# Designing a nanobody against Mytilus C-type lectin superfamily 17 member A

The target is C-type lectin superfamily 17 member A from Mytilus: MGLIYAVLFAGLYITVSEGCIDGWVQHNDMCYFLSHDKATWYEALAVCSSVFGTLAEPSSADLQNFLVSQIPKNSSFPHQHFKYWIGISDVFKETHWMFISTQQLVSKTFWYPGEPNNNIATGLDNTDEDCVLFNWDGKGSWNDFSCTSRYLFICQKEDADVNVIG

The starting nanobody, numbered sequentially along its chain: QVQLVESGGGLVQAEGSLRLSCLVSGDPGNVYEWGWYRQAPGKQREFVARIIILGIIGYADSVRGRFTISKDNSKKTLYLQMGSLQPEDTAVYYCRLLNRYDYWGQGTQVTVSS

Here is the predicted structure of the unmutated complex.
């Protein structure tokens, strides 16, 4: 819950909402939502878009570490890690990993050792798009996986905008 | 039941243009991807162009700048406008529609002569 102000100006109310809405966590000028339901990568992208966001795009070690810190621990099975779709895929060009929001190649990567492998065992018909799962190892490492598989997901959006209420 | 029918293939001279169409019959529901793929003899099927959800478009590098994918929802038709065609573009072109199910058309032959 963010801090909300109301400022009167010439018969207009300006509300300034600070921080993220309930259920979202703040890091710098962005809000992040870790889903509770699983979806395909396509469905996850649509859900994030419906709230004016996108899938998370962890581009720095700082953001990597923050997102890992927000993931619930599996106290019953501590070696089983919750895995999340993020906004990186090769749907635009096979084997070229790009941020979905900008279609720019990802330059700083956090692959789990030996990844990406594009599920090499399926090389007979290489028409499946691959998408990136976050937290494969519990430390935020990335793994590539079929975009039609169902996993949790992380949305991102800019924190609350200044609203003008008349 | 969803079915896909490609049309518009044929023989064309190098540097020529061709427009492929893919008519969708049935109700596809919420579509993850509308796509064009191609397969030359002795090669694996390869990605050419796709429109995924939110209208996001991707192209293979080999066709970027020469081919344009589009769709007309009212006609339930996916298009591939192919320009500056080269002999290397010779292949069977397949329309793909991906939702919870993965649908493919039977393909249309494109042959580019020098």
């Amino acid at each position: 819950m963010g801090l909300i102000y109301a400022v009167l100006f010439a018969g207009l109310y300006i509300t300034v909402s600070e921080g993220c809405i309930d259920g979202w966590v703040q890091h710098n000028d962005m809000c992040y939502f870790l889903s509770h339901d699983k979806a395909t990568w396509y469905e996850a992208l649509a859900v994030c878009s419906s709230v004016f966001g996108t899938l998370a795009e962890p581009s720095s070690a700082d953001l990597q570490n923050f997102l890992v810190s927000q993931i619930p621990k599996n106290s019953s099975f501590p070696h089983q890690h919750f895995k999340y779709w993020i906004g990186i895929s090769d749907v635009f060009k096979e084997t070229h990993w790009m941020f979905i929001s900008t279609q720019q190649l990802v330059s700083k990567t956090f692959w789990y050792p030996g990844e990406p492998n594009n599920n090499i065992a399926t090389g007979l018909d290489n028409t499946d798009e691959d998408c990136v799962l976050f937290n494969w190892d519990g430390k935020g490492s990335w793994n590539d996986f079929s975009c039609t598989s169902r996993y949790l997901f992380i949305c991102q959006k800019e924190d609350a905008d200044v609203n003008v209420i008349g | 039941q969803v079915q896909l029918v490609e049309s518009g293939g044929g023989l064309v001279q190098a540097e020529g243009s061709l427009r492929l169409s893919c008519l969708v019959s049935g109700d596809p529901g919420n579509v993850y991807e509308w796509g064009w793929y191609r397969q030359a003899p002795g090669k694996q099927r390869e990605f050419v162009a796709r429109i995924i959800i939110l209208g996001i478009i991707g192209y293979a590098d080999s066709v970027r700048g020469r081919f344009t994918i589009s769709k007309d929802n009212s006609k339930k038709t996916l298009y591939l406008q192919m320009g500056s065609l080269q002999p290397e573009d010779t292949a069977v072109y397949y329309c793909r529609l991906l939702n919870r199910y993965d649908y493919w058309g039977q393909g249309t032959q494109v042959t580019v002569s020098s």

All structures and binding outcomes here are computational predictions, and none has been measured.

## Y59V

The Y59V mutant ranks about level with the starting design, which remains the reference. Binder residue 59, in CDR2, forms a backbone-to-backbone hydrogen bond with target F92. Valine makes that bond just as tyrosine does, which probably explains why the aromatic ring is dispensable.

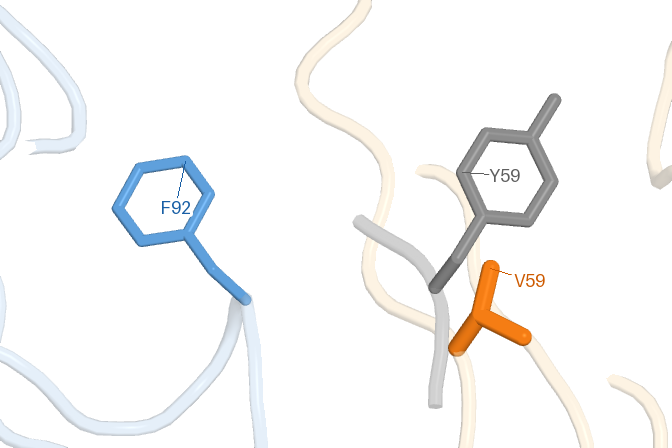
Y59V beside target F92, with the old side chain in gray, the new one in orange and the target in blue. Dashes in these pictures mark polar contacts in a single prediction; the discussion ignores those that don't recur across predictions.

## L54H/Y59R/R96L

The calculation strongly disfavors L54H/Y59R/R96L. In the reference, binder L54 rests against L45 and S49 on a target helix, and Y59 makes its backbone bond. R96, in CDR3, forms a salt bridge with target E129 and a hydrogen bond to the backbone of target T127.

The mutant cannot be placed reliably on the target. Leucine can make neither of arginine's polar contacts, a plausible cost, but the three changes cannot be separated.

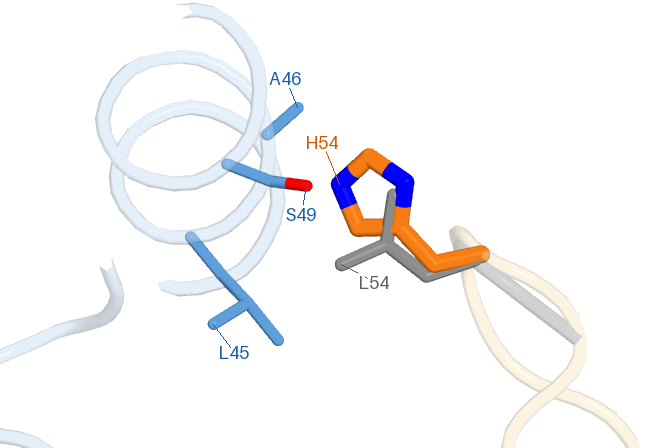
L54H laid onto the reference pose, near target L45, A46 and S49.

## G58D/L98I

G58D/L98I ranks far lower than the reference. Binder G58, in CDR2, only grazes target F92, while L98, in CDR3, leans on target Y42. With no dependable structure for the mutant, the cause is uncertain. Aspartate may add unwelcome bulk and charge near an aromatic ring, or isoleucine's branching may fit poorly against Y42.

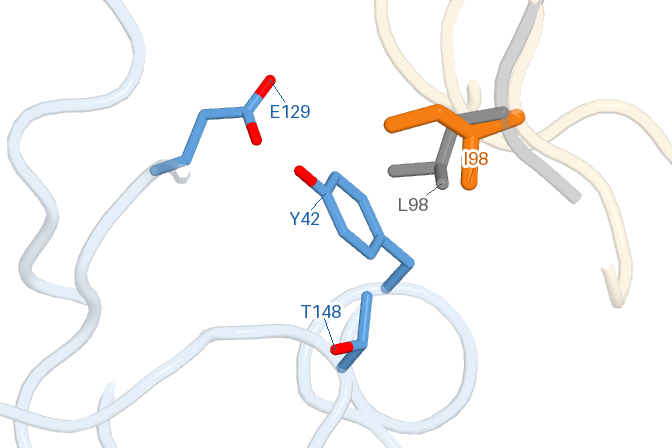
L98I laid onto the reference pose, with target Y42, E129 and T148.

## Y32L/I53P/I57V

Combining Y32L/I53P/I57V lowers the ranking sharply. In the reference, Y32 of CDR1 lies against target T40, Y42 and E43 and hydrogen-bonds to E43. In CDR2, I53 contacts target Y42, L45 and A46, while I57 only brushes target F92 and Q103.

No convincing complex emerges for the mutant. Leucine lacks tyrosine's hydroxyl and proline constrains the backbone, so either could disturb the fit against the target helix.

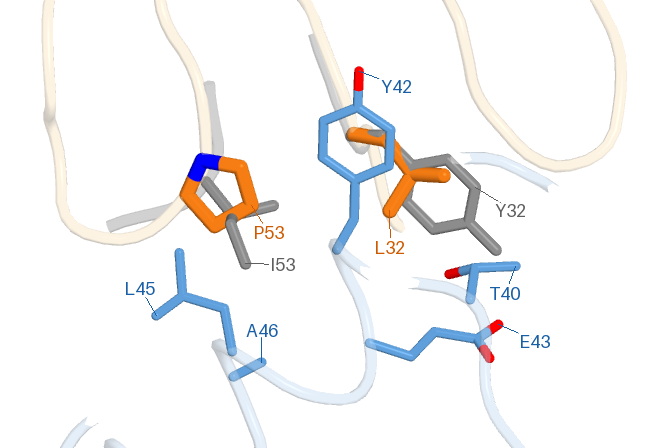
Y32L and I53P laid onto the reference pose, near target T40, Y42, E43, L45 and A46.

## L54V

L54V ranks higher and becomes the reference. The binder's new valine keeps leucine's contacts with target L45 and S49 and adds A46, suggesting that a compact hydrophobic side chain sits well on this helix. The gain comes despite two losses elsewhere: binder R45 leaves target T127, and binder I53 leaves target L45.

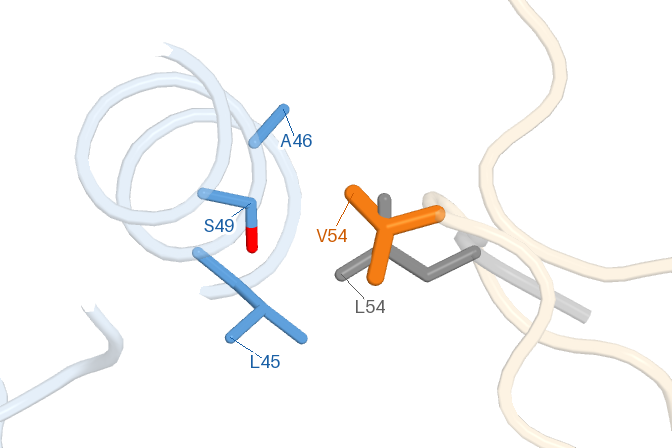
L54V beside target L45, A46 and S49.

## V54L/I56Y/Y59V

The calculation favors V54L/I56Y/Y59V, making it the new reference. Restoring leucine at binder position 54 gives up target A46. Y56 keeps isoleucine's contacts with target F92 and I100 and also reaches L45. V59 makes the backbone bond to target F92, which Y59 does not hold steadily in the previous reference. Elsewhere, binder F47 loses target F92, binder I53 loses target A46, and binder I57 loses a backbone hydrogen bond to target Q103.

This mutant differs from the neutral Y59V mutant only by I56Y, which points to the tyrosine as the useful change. Its ring plausibly helps by spanning hydrophobic residues on the target's helix and loops.

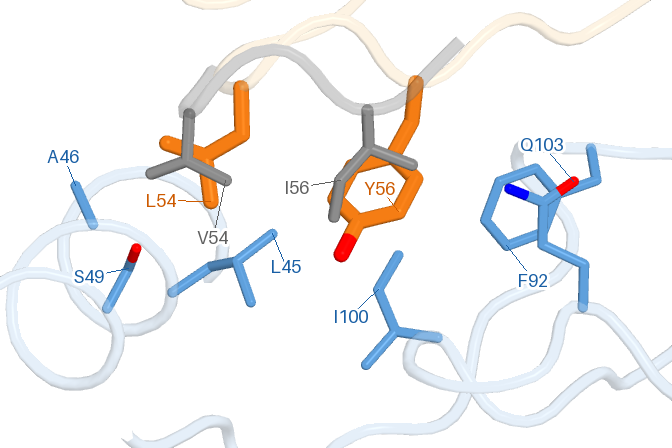
I56Y and V54L among target L45, A46, S49, F92, I100 and Q103.

## I52P/I53F

I52P/I53F falls far below the reference. Before the changes, binder I52 nestles against target W41, Y42 and V91, and binder I53 also touches Y42. Afterward, the binder has no trustworthy placement. Proline may distort CDR2, or phenylalanine may crowd the helix.

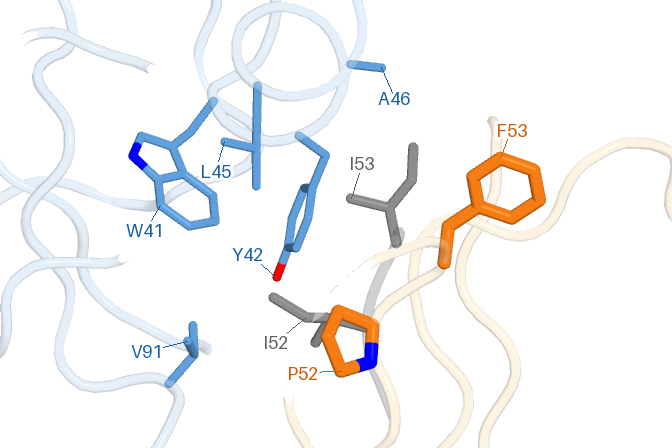
I52P and I53F laid onto the reference pose, with target W41, Y42, L45, A46 and V91.

## R96Y

On its own, R96Y is heavily disfavored. In the current reference, binder R96 forms its salt bridge with target D128, next door to E129. The mutant's contacts cannot be modelled with confidence, but tyrosine has no positive charge to offer this acidic loop. That reading also fits the earlier mutant containing R96L.

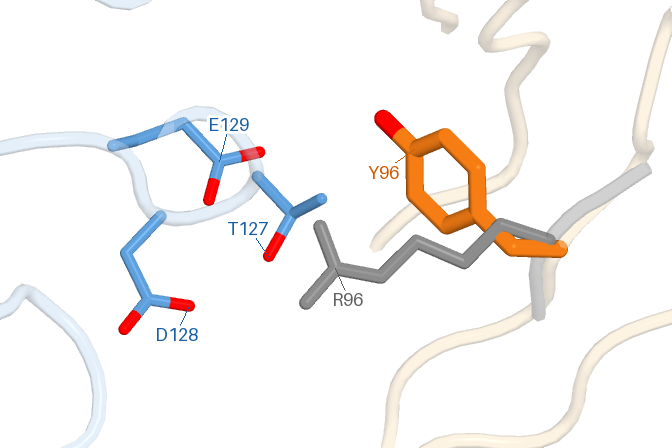
R96Y laid onto the reference pose, near target T127, D128 and E129.

## Y32L/G58I

The Y32L/G58I mutant ranks much lower. In the reference, binder Y32 covers target T40, Y42 and E43, and binder G58 skims target V91 and F92. The prediction settles on no clear arrangement for the mutant. Losing tyrosine's ring and its hydrogen bond to E43 could be responsible, as could putting a bulky side chain where glycine has none.

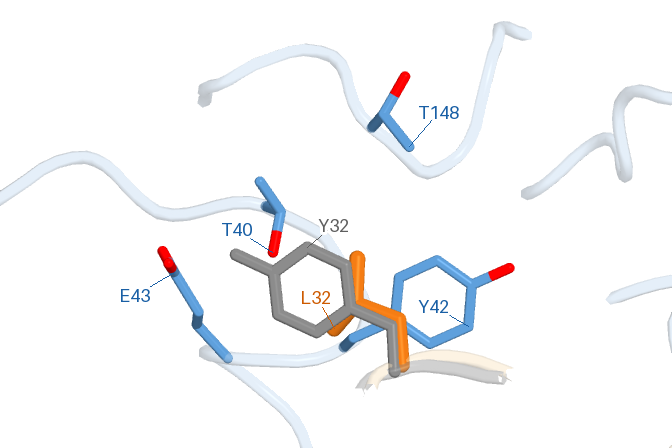
Y32L laid onto the reference pose, with target T40, Y42, E43 and T148.

## L54G

L54G brings a steep drop in rank. It removes the binder side chain that lies against target L45 and S49, and no reliable complex is predicted. Since leucine and valine both serve here, the likely problem is lost hydrophobic contact, perhaps with added flexibility in CDR2.

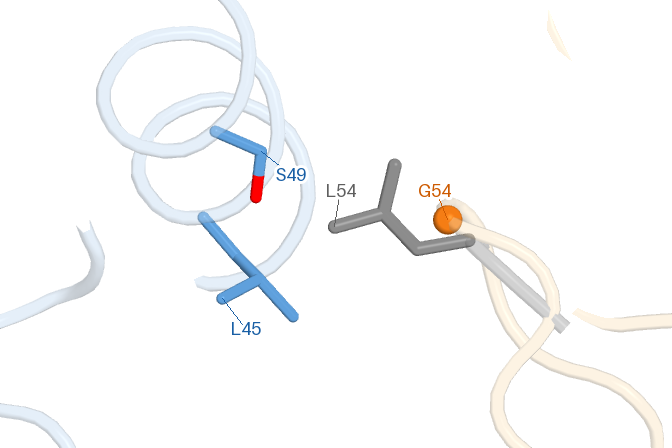
L54G beside target L45 and S49.

## I53V

I53V leaves the ranking essentially unchanged and is not carried forward. Binder V53 keeps the contact with target Y42 and adds one with L45. The extra contact brings no evident benefit, and either branched hydrophobic residue appears adequate.

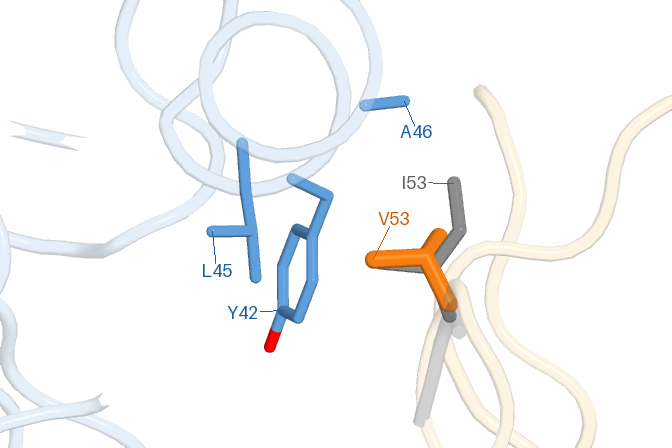
I53V beside target Y42, L45 and A46.

## E33A/R100D

E33A/R100D is favored and takes over as the reference. Binder E33, in CDR1, holds a negative charge near target E129, whereas alanine is neutral and makes only glancing contact. In CDR3, binder R100 has no stable partner, but D100 forms a salt bridge with target R150, although it also lies near the like-charged target E43.

Relieving a repulsion and adding a charge pair could both help. Neither change is tested alone, so neither can take the credit.

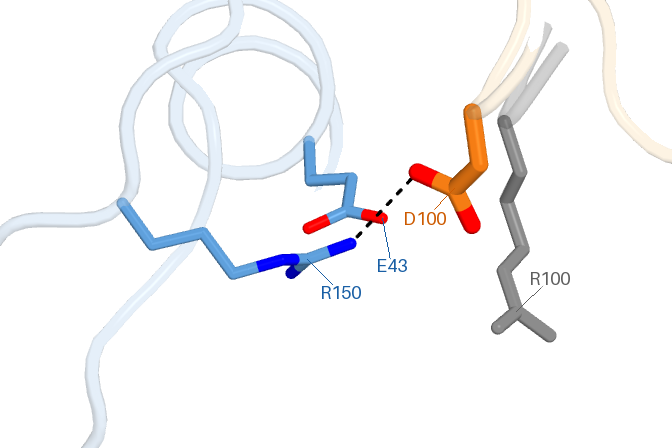
R100D with target E43 and R150.

## R50M/I53T/R96Y

With R50M/I53T/R96Y, the design ranks far lower. In the reference, binder R50 and R96 both form salt bridges with target E129, and they hydrogen-bond to the target backbone at V91 and T127, respectively. Binder I53 rests on target Y42.

The mutant docks differently: M50 just reaches target A46, T53 grazes target S49, and Y96 has no consistent partner. Losing both arginines plausibly frees the binder from the acidic loop, though threonine may contribute too.

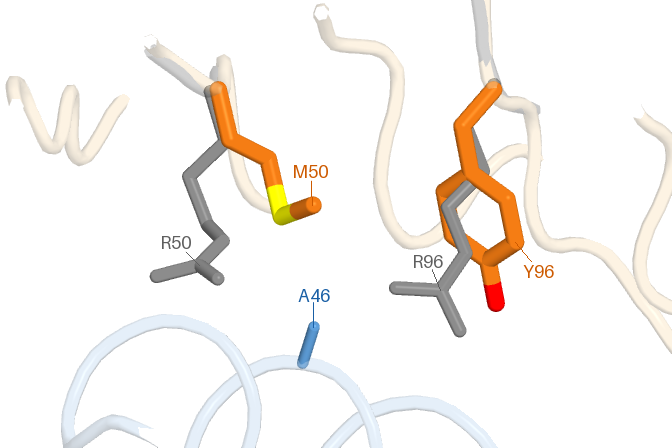
R50M and R96Y, with the old binder laid onto the new pose and target A46 drawn.

## L54K/R96Q

L54K/R96Q is strongly disfavored by the calculation. Binder K54 still touches target S49 but loses L45, while Q96 keeps neither the salt bridge to target E129 nor the hydrogen bond to T127. Both a hydrophobic contact and a charge pair disappear, and their separate costs are unknown.

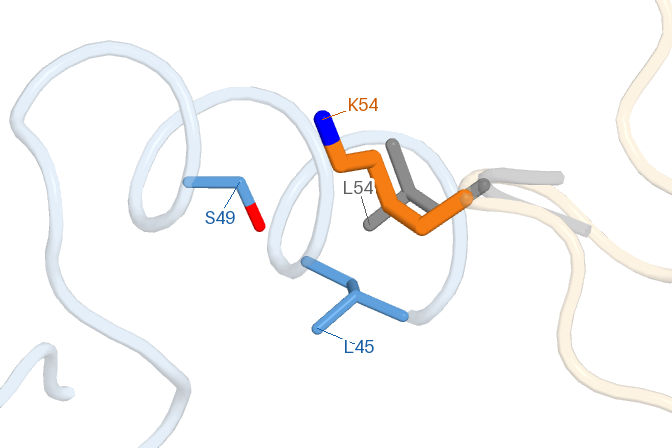
L54K beside target L45 and S49.

## L54S/G58S

The calculation places L54S/G58S far below the reference. The mutant's position on the target is unresolved. At binder position 54, small, polar serine is probably a poor substitute for leucine against target L45 and S49. At 58, it adds a side chain close to target V91 and F92, where room may be limited.

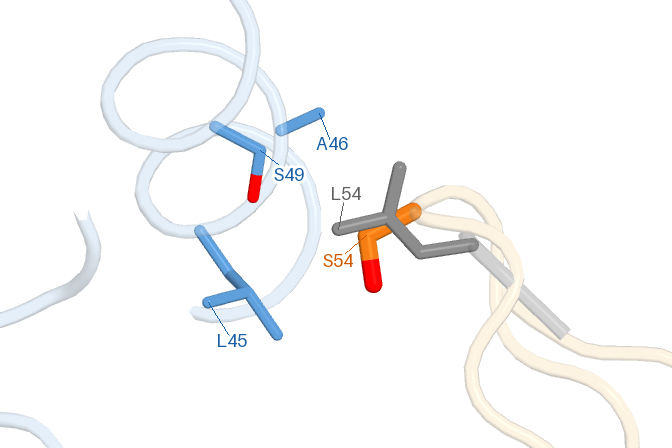
L54S beside target L45, A46 and S49.

## What this target wants from a binder

The best design carries E33A/I56Y/Y59V/R100D. It ranks far higher than the start, and its interface is predicted with confidence.

Its sequence is: QVQLVESGGGLVQAEGSLRLSCLVSGDPGNVYAWGWYRQAPGKQREFVARIIILGYIGVADSVRGRFTISKDNSKKTLYLQMGSLQPEDTAVYYCRLLNDYDYWGQGTQVTVSS

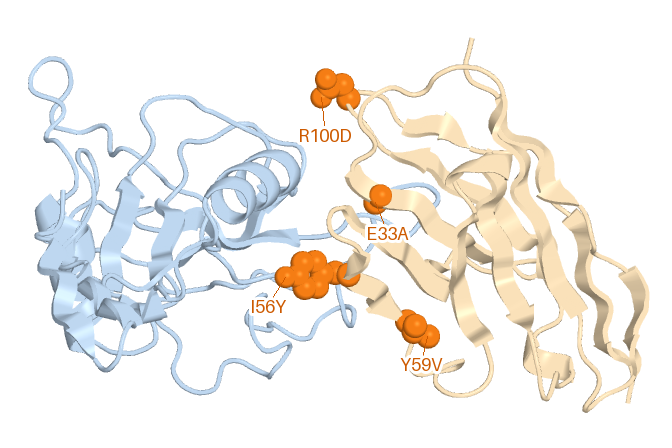
The final complex, with the target in pale blue, the binder in pale orange and side chains that differ from the start as orange spheres.

Along the target's helix, the predictions favor hydrophobic side chains from CDR2: isoleucine at 52, isoleucine or valine at 53, and leucine or valine at 54. Tyrosine at 56 extends that surface from target L45 to F92 and I100. Binder Y32 and L98 also contact target Y42, with Y32 hydrogen-bonding to E43. Binder position 59 works through its backbone and accepts tyrosine or valine.

At the target's loops, the predictions favor complementary charges. Binder R50 and R96 pair with target E129, and binder D61 with target K93. A neutral residue at binder position 33 is favored together with an aspartate at 100, which meets target R150. Binder Y37, R45 and W104 surround target T127, though these positions are untested.

The clearest things to avoid are replacing binder R96 with an uncharged residue and stripping the hydrophobic side chain from 54. Mutants with proline at 52 or 53, leucine at 32, or a side chain at 58 are also strongly disfavored, although those changes appear only in combination with others.